Interviewer: What stands out at this site on HypA, the hydrogenase maturation factor from Deferribacterales?

Designer: A helical phenylalanine, flanked by acidic residues, with strands nearby. Every structure and binding verdict here comes from computation rather than experiment.

Interviewer: The target reads: MHEVGIAQNILDIAVESALNNKAEIINKIHVKIGRLAAVENDALLFAFDALKEGTIAANALLKIEDIPIKGRCTDCKHEDFYDEMFFSCKKCGSYKVELLTGEELNITEIEVD

The starting nanobody, numbered sequentially rather than by an antibody scheme, reads: DVQLVESGGGLVQPGGSLRLSCAASGRTISTYTMGWFRQAPGKAREFVVAITRSGSTFDAVSLEGRFTISRDNAKNTVYLQINSLRPEDTAVYYCASSLIERDPDGYLSGTPDYWGQGTLVTVSS

Backbone model:
Amino acid sequence: MHEVGIAQNILDIAVESALNNKAEIINKIHVKIGRLAAVENDALLFAFDALKEGTIAANALLKIEDIPIKGRCTDCKHEDFYDEMFFSCKKCGSYKVELLTGEELNITEIEVD
Amino acid sequence: DVQLVESGGGLVQPGGSLRLSCAASGRTISTYTMGWFRQAPGKAREFVVAITRSGSTFDAVSLEGRFTISRDNAKNTVYLQINSLRPEDTAVYYCASSLIERDPDGYLSGTPDYWGQGTLVTVSS
């Protein structure tokens, strides 16, 4: 199960970071999830809630910033947002589009007491 | 207002099968993430399996695929099929629903916010 493993990793990293900073309670964990990260957000949120019990994150909320696909055409330099993995430049039609965002999977903030 | 009512629990033999139902009112199940949890006596509540709004399913790895969730939108009902039952599957099984929402700052979040009263499954030896 992909999302369960990701949720466990997020939880482990957040708990370790909080303990290293001598925090006693985690209130929120903010993560960036790119549309190309192959993560279903509903599944991740549900799995995190199931795994947080018995930890200092037991009452924490997981907050997801969903990151769109952004590409830059290497032929005409146009930047745009895309809905799918396979695409061509919206300005010139080139298939030479460099991916700028969309693959994120990382914690950006941990709120503690 | 929102109600989730589990049914179908009972006494079963090891190796048997059982289907649990979760009838929902006050929520249209196709627009929520729906899940099954279980709680054995003296143990913490444990995630079993869920189905997302898109119809994707995911389960706890330790359950080895013996638990399958499905839904019937016309009956507004979610099912849990339990196969190859083992004594350690003895627990009260709960249905839960969760709405994934975007807050004013643009973040997605959500946790299960409605729970049923549970239905007991007992696997004898």

That phenylalanine is target F46. The first round changes the binder's CDR3, L to Y at position 108. The leucine touches target N41 and D66 and makes a backbone hydrogen bond with I64. What happens?

Designer: It is predicted to bind far worse than the parent, our best design so far. No reliable pose emerges; perhaps the ring is too bulky.

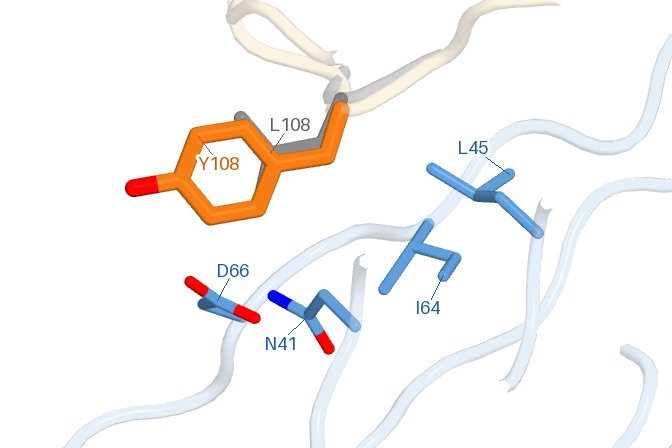
L to Y at 108 near target N41, I64 and D66, with old side chains gray, new ones orange and target residues blue. Throughout, dashed lines are the polar contacts of just the one model drawn; the description keeps to bonds found in a majority of the models.

Interviewer: What about I to V at 100 with G to R at 110, both in CDR3? The isoleucine meets target D42 and L45; the glycine grazes L45.

Designer: The pair underperforms in silico. Valine keeps those contacts, and arginine reaches L45 and F46 and forms a salt bridge with D49. But binder P112 loses F46 and D49, so arginine may be displacing its neighbor.

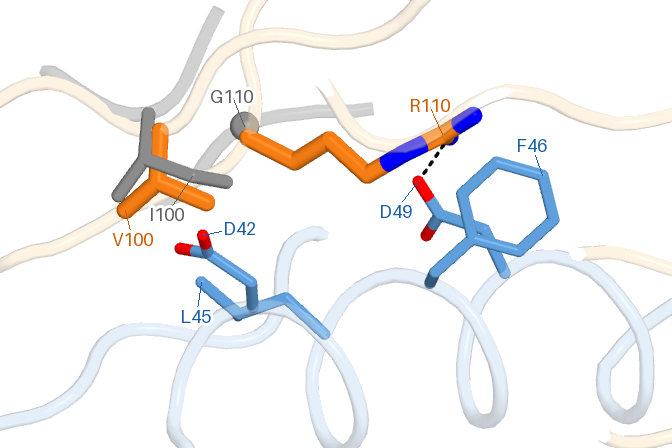
Changes at 100 and 110, with target D42, L45, F46 and D49.

Interviewer: And L to V at 108 with T to V at 111, where threonine rests against target D49?

Designer: Predicted binding is much worse. V111 still meets D49, and V108 keeps the backbone bond but loses N41 and D66. Shorter reach may matter, though the changes aren't separated.

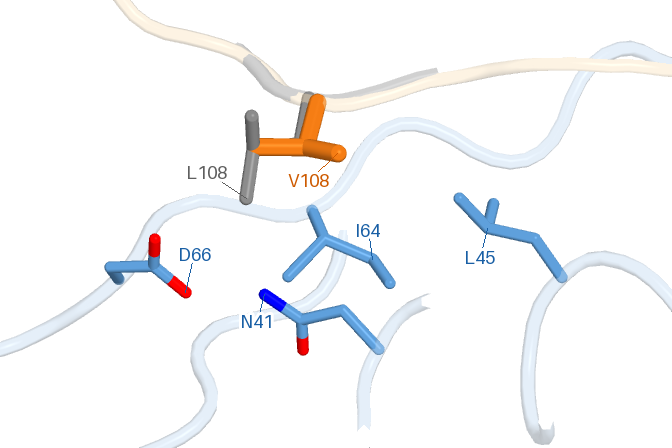
L to V at 108, with target N41, I64 and D66.

Interviewer: Next come Y to L at 107 and S to T at 109. Tyrosine covers target H30, K63, I64 and E65; serine touches K63.

Designer: This outperforms in silico and becomes the parent. Leucine covers the same residues, while threonine keeps K63 and adds a hydrogen bond to L62's backbone. That may secure CDR3 along the strand, but neither change earns sole credit.

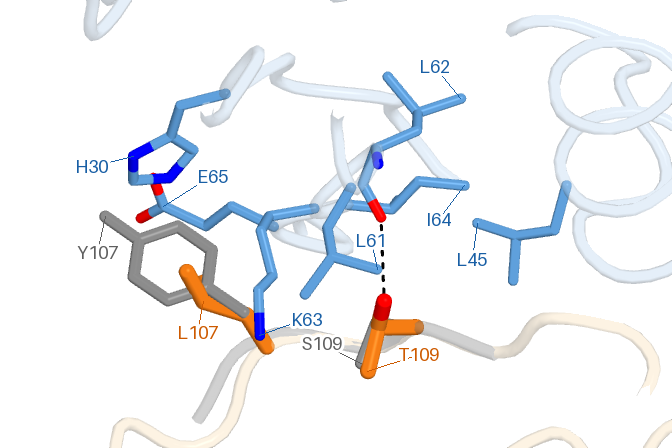
Changes at 107 and 109, with target H30 and L61 through E65.

Interviewer: How about L to T at 108 with T to P at 109, the residues bonded to target I64 and L62?

Designer: It is predicted to bind far worse, with no dependable pose. Proline lacks both a hydroxyl and an amide hydrogen, which could disturb bonding along the strand.

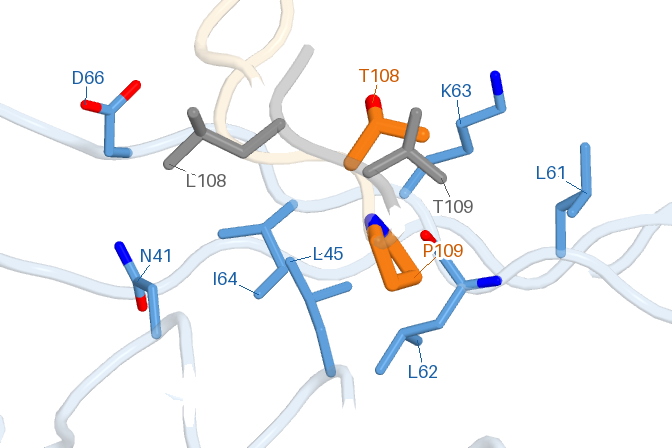
Changes at 108 and 109 overlaid on the parent's pose, with target L62, K63 and I64.

Interviewer: Now T to W at 109, with F to Y at 58 in CDR2. That phenylalanine contacts target M1, V4, A43, F46 and A47.

Designer: The variant badly underperforms in silico, and its placement is uncertain. Either a hydroxyl on that greasy patch or tryptophan's bulk could be responsible.

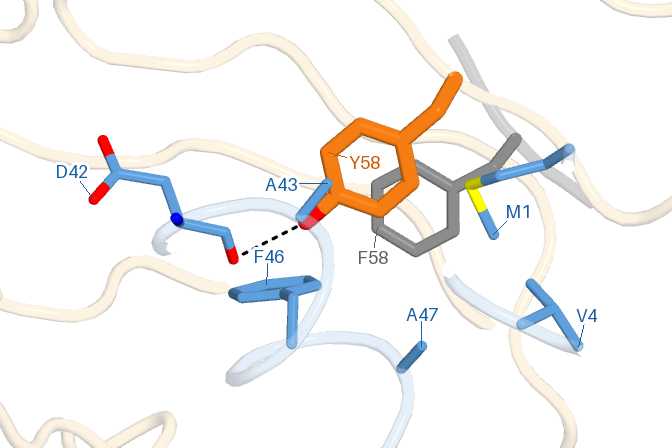
F to Y at 58, with target M1, V4, A43, F46 and A47.

Interviewer: Take G to H at 35 in CDR1 and D to L at 103 in CDR3. Glycine skims target F46; aspartate forms a salt bridge with K63.

Designer: Much worse binding is predicted, without a trustworthy pose. Leucine cannot pair with a charge, and histidine might crowd F46.

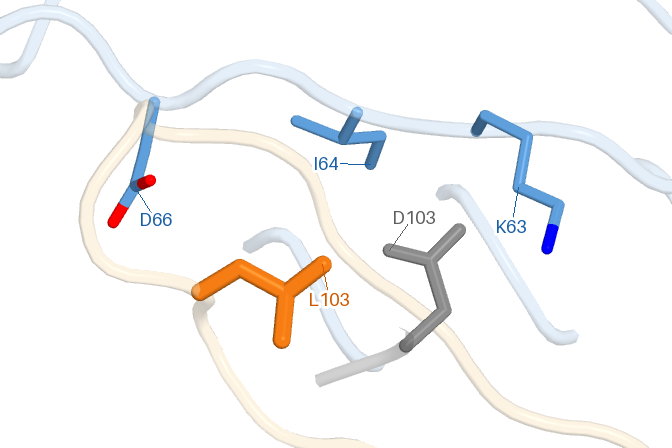
D to L at 103 overlaid on the parent's pose, with target K63, I64 and D66.

Interviewer: What does I to V at 100 do alone, beside target D42 and L45?

Designer: Predicted binding is about the same, so the parent stays. Valine keeps both contacts, which points toward arginine as the second round's problem, although that parent differed.

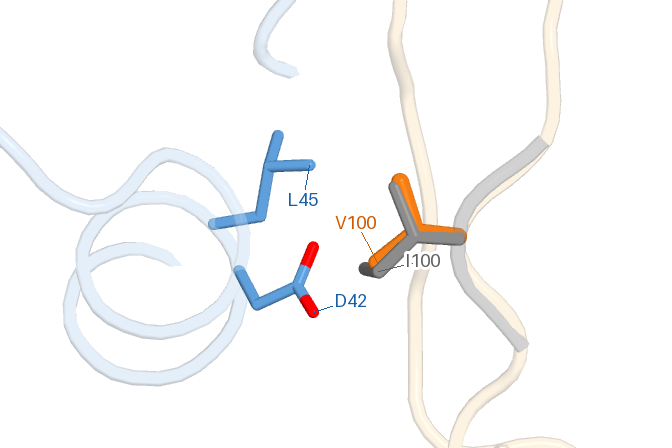
I to V at 100, with target D42 and L45.

Interviewer: And L to S at 108, against target N41, I64 and D66?

Designer: It underperforms heavily in silico. The backbone bond to I64 survives, but packing on N41 and D66 disappears. Leucine's shape apparently matters beyond that bond.

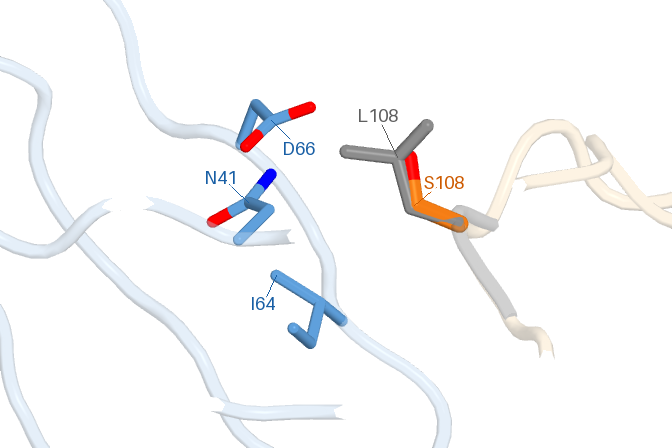
L to S at 108, with target N41, I64 and D66.

Interviewer: Consider L to T at 107 with T to I at 109. Leucine spans target H30 and K63 through E65; threonine bonds to L62.

Designer: These are predicted to bind far worse. T107 hydrogen-bonds to K63, and binder D105 gains a salt bridge there, but H30 is lost. I109 touches L61 and K63 without bonding to L62. The losses seemingly outweigh the gains.

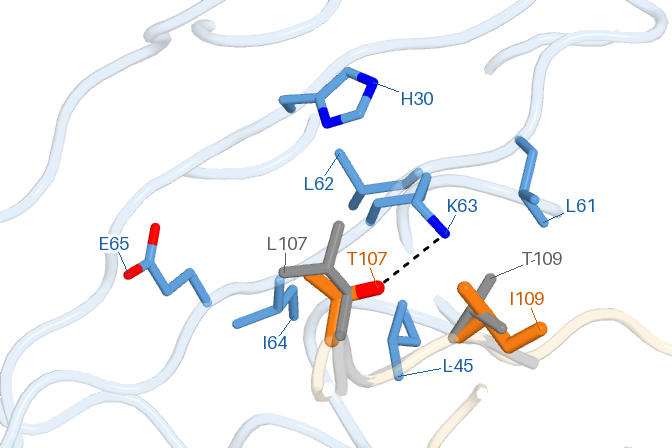
Changes at 107 and 109, with target H30 and L61 through E65.

Interviewer: What about I to V at 100, by target D42 and L45, with P to I at 112? That CDR3 proline lies against F46 and D49.

Designer: It outperforms in silico, and both changes carry forward. V100 lets go of D42, while I112 keeps proline's contacts and adds a backbone hydrogen bond to D49, plausibly through the amide hydrogen proline lacks. Since valine alone was neutral, position 112 is the likely source.

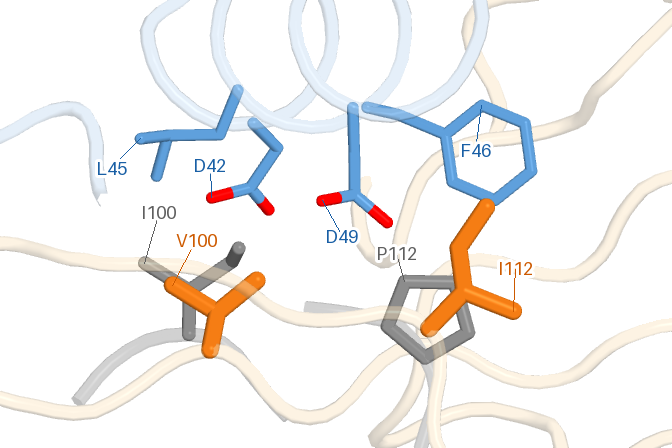
Changes at 100 and 112, with target D42, L45, F46 and D49.

Interviewer: Then I to F at 29, a CDR1 position with no steady target contact?

Designer: It is predicted to bind better and becomes the parent. F29 makes no steady contact either. Elsewhere V100 regains target D42, T111 regains D49, and L108 trades L45 for D66. The effect may be indirect; contacts don't settle it.

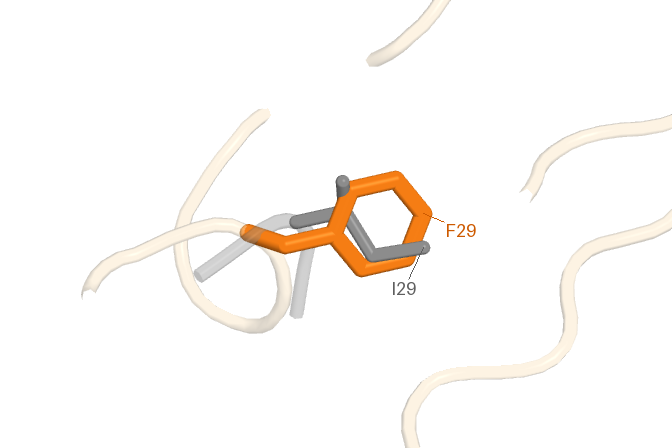
I to F at 29, with no target residue close enough to draw.

Interviewer: Next, T to V at 33 in CDR1 with F to Y at 58. Both old residues touch target F46, and F58 also meets V4, A43 and A47.

Designer: Predicted binding is far worse. V33 adds D42. Y58 hydrogen-bonds to E40 but abandons V4, F46 and A47, so its hydroxyl may draw the ring off the hydrophobic patch. Valine could share the blame.

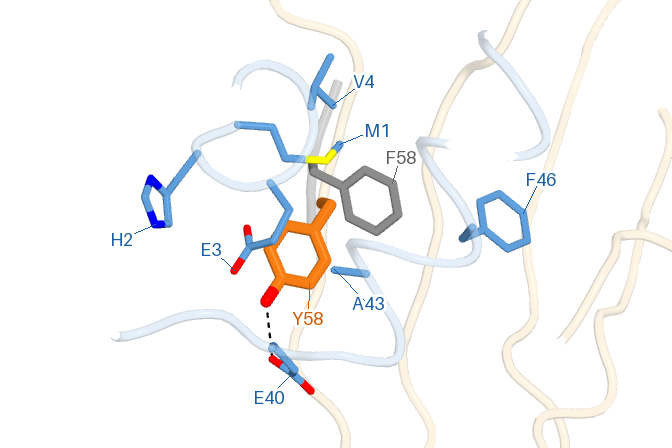
F to Y at 58, with target M1, E3, E40, A43 and F46.

Interviewer: And T to V at 52 in CDR2? Threonine hydrogen-bonds to target E40 and touches D42 and A43.

Designer: It ties in silico, leaving the parent in place. Valine keeps D42 and A43 but loses E40, perhaps tolerably because binder S54 and S56 still bond there.

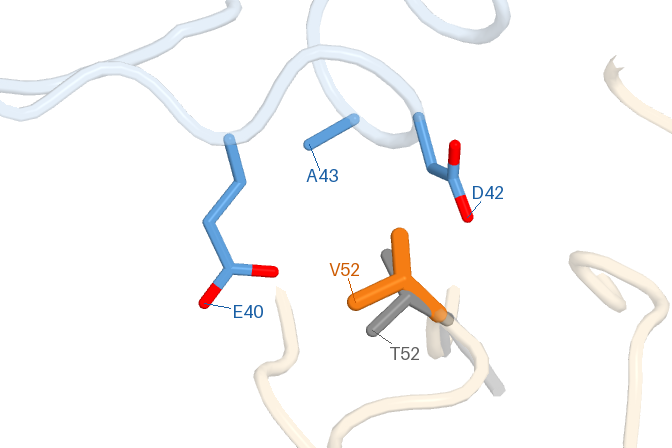
T to V at 52, with target E40, D42 and A43.

Interviewer: How about A to L at 50 in CDR2, against target F46, with L to G at 107, against H30 and K63 through E65?

Designer: The combination is predicted to bind worse. L50 adds A43, but binder T52 loses E40, and G107 only brushes K63 and I64. Crowding in CDR2 or lost strand coverage could explain it.

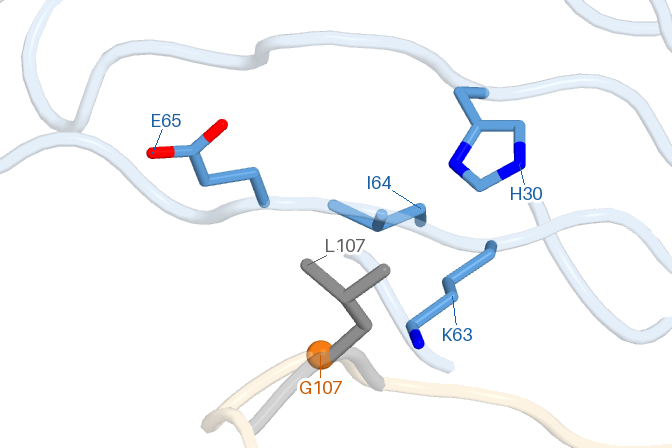
L to G at 107, with target H30, K63, I64 and E65.

Interviewer: Now L to R at 108 with T to P at 109, where the parent bonds to target I64 and L62?

Designer: It underperforms severely in silico, yielding no convincing pose. Arginine might seem suited to nearby D66, but every replacement tried at 108 accompanies a steep drop, and proline confounds this one.

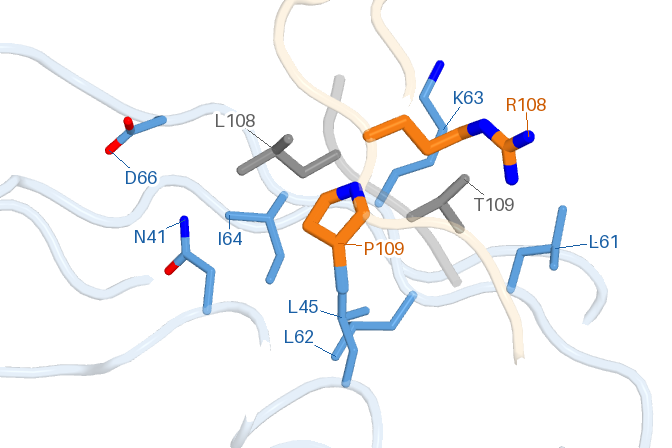
Changes at 108 and 109 overlaid on the parent's pose, with target N41, L62, I64 and D66.

Interviewer: And T to P at 33, touching target F46, with R to H at 102 in CDR3, salt-bridged to D66?

Designer: Far worse binding is predicted. P33 touches D42 and F46, but H102 has no steady contact, probably being shorter and mostly uncharged. Binder F47 also loses F46, and S56 its bond to E40, so the disruption spreads.

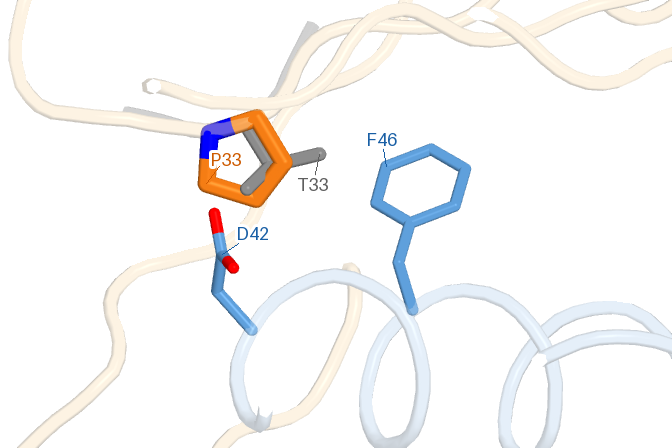
T to P at 33, with target D42 and F46.

Interviewer: Which design comes out best?

Designer: The one with F29, V100, L107, T109 and I112. It is predicted to bind far better than the start, with a confidently modelled interface.

Its sequence is: DVQLVESGGGLVQPGGSLRLSCAASGRTFSTYTMGWFRQAPGKAREFVVAITRSGSTFDAVSLEGRFTISRDNAKNTVYLQINSLRPEDTAVYYCASSLVERDPDGLLTGTIDYWGQGTLVTVSS

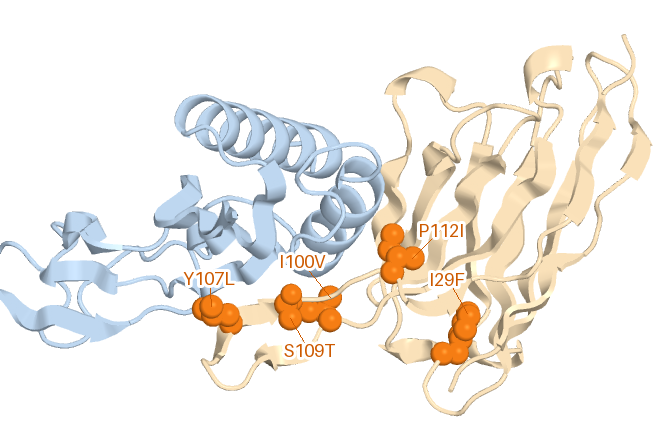
The final complex, target pale blue and binder pale orange, with changed side chains as orange spheres.

Interviewer: So what does this target want?

Designer: The predictions favor enclosing target F46 with binder aromatics F37, F47 and F58, small residues at 33, 50 and 98, and I112, whose backbone also bonds to D49. Along the strand they favor leucines at 107 and 108 and threonine at 109. The best design keeps binder R53, R102 and D103 paired with target D42, D66 and K63, and CDR2 hydroxyls near E40. Valine is tolerated at 52 and 100, and phenylalanine is favored at 29.

They argue against replacing L108 and, less certainly because those changes came in pairs, against tyrosine at 58, proline or bulk at 109, arginine at 110, and removing the CDR3 salt bridges. A new polar contact seems a poor trade for lost packing.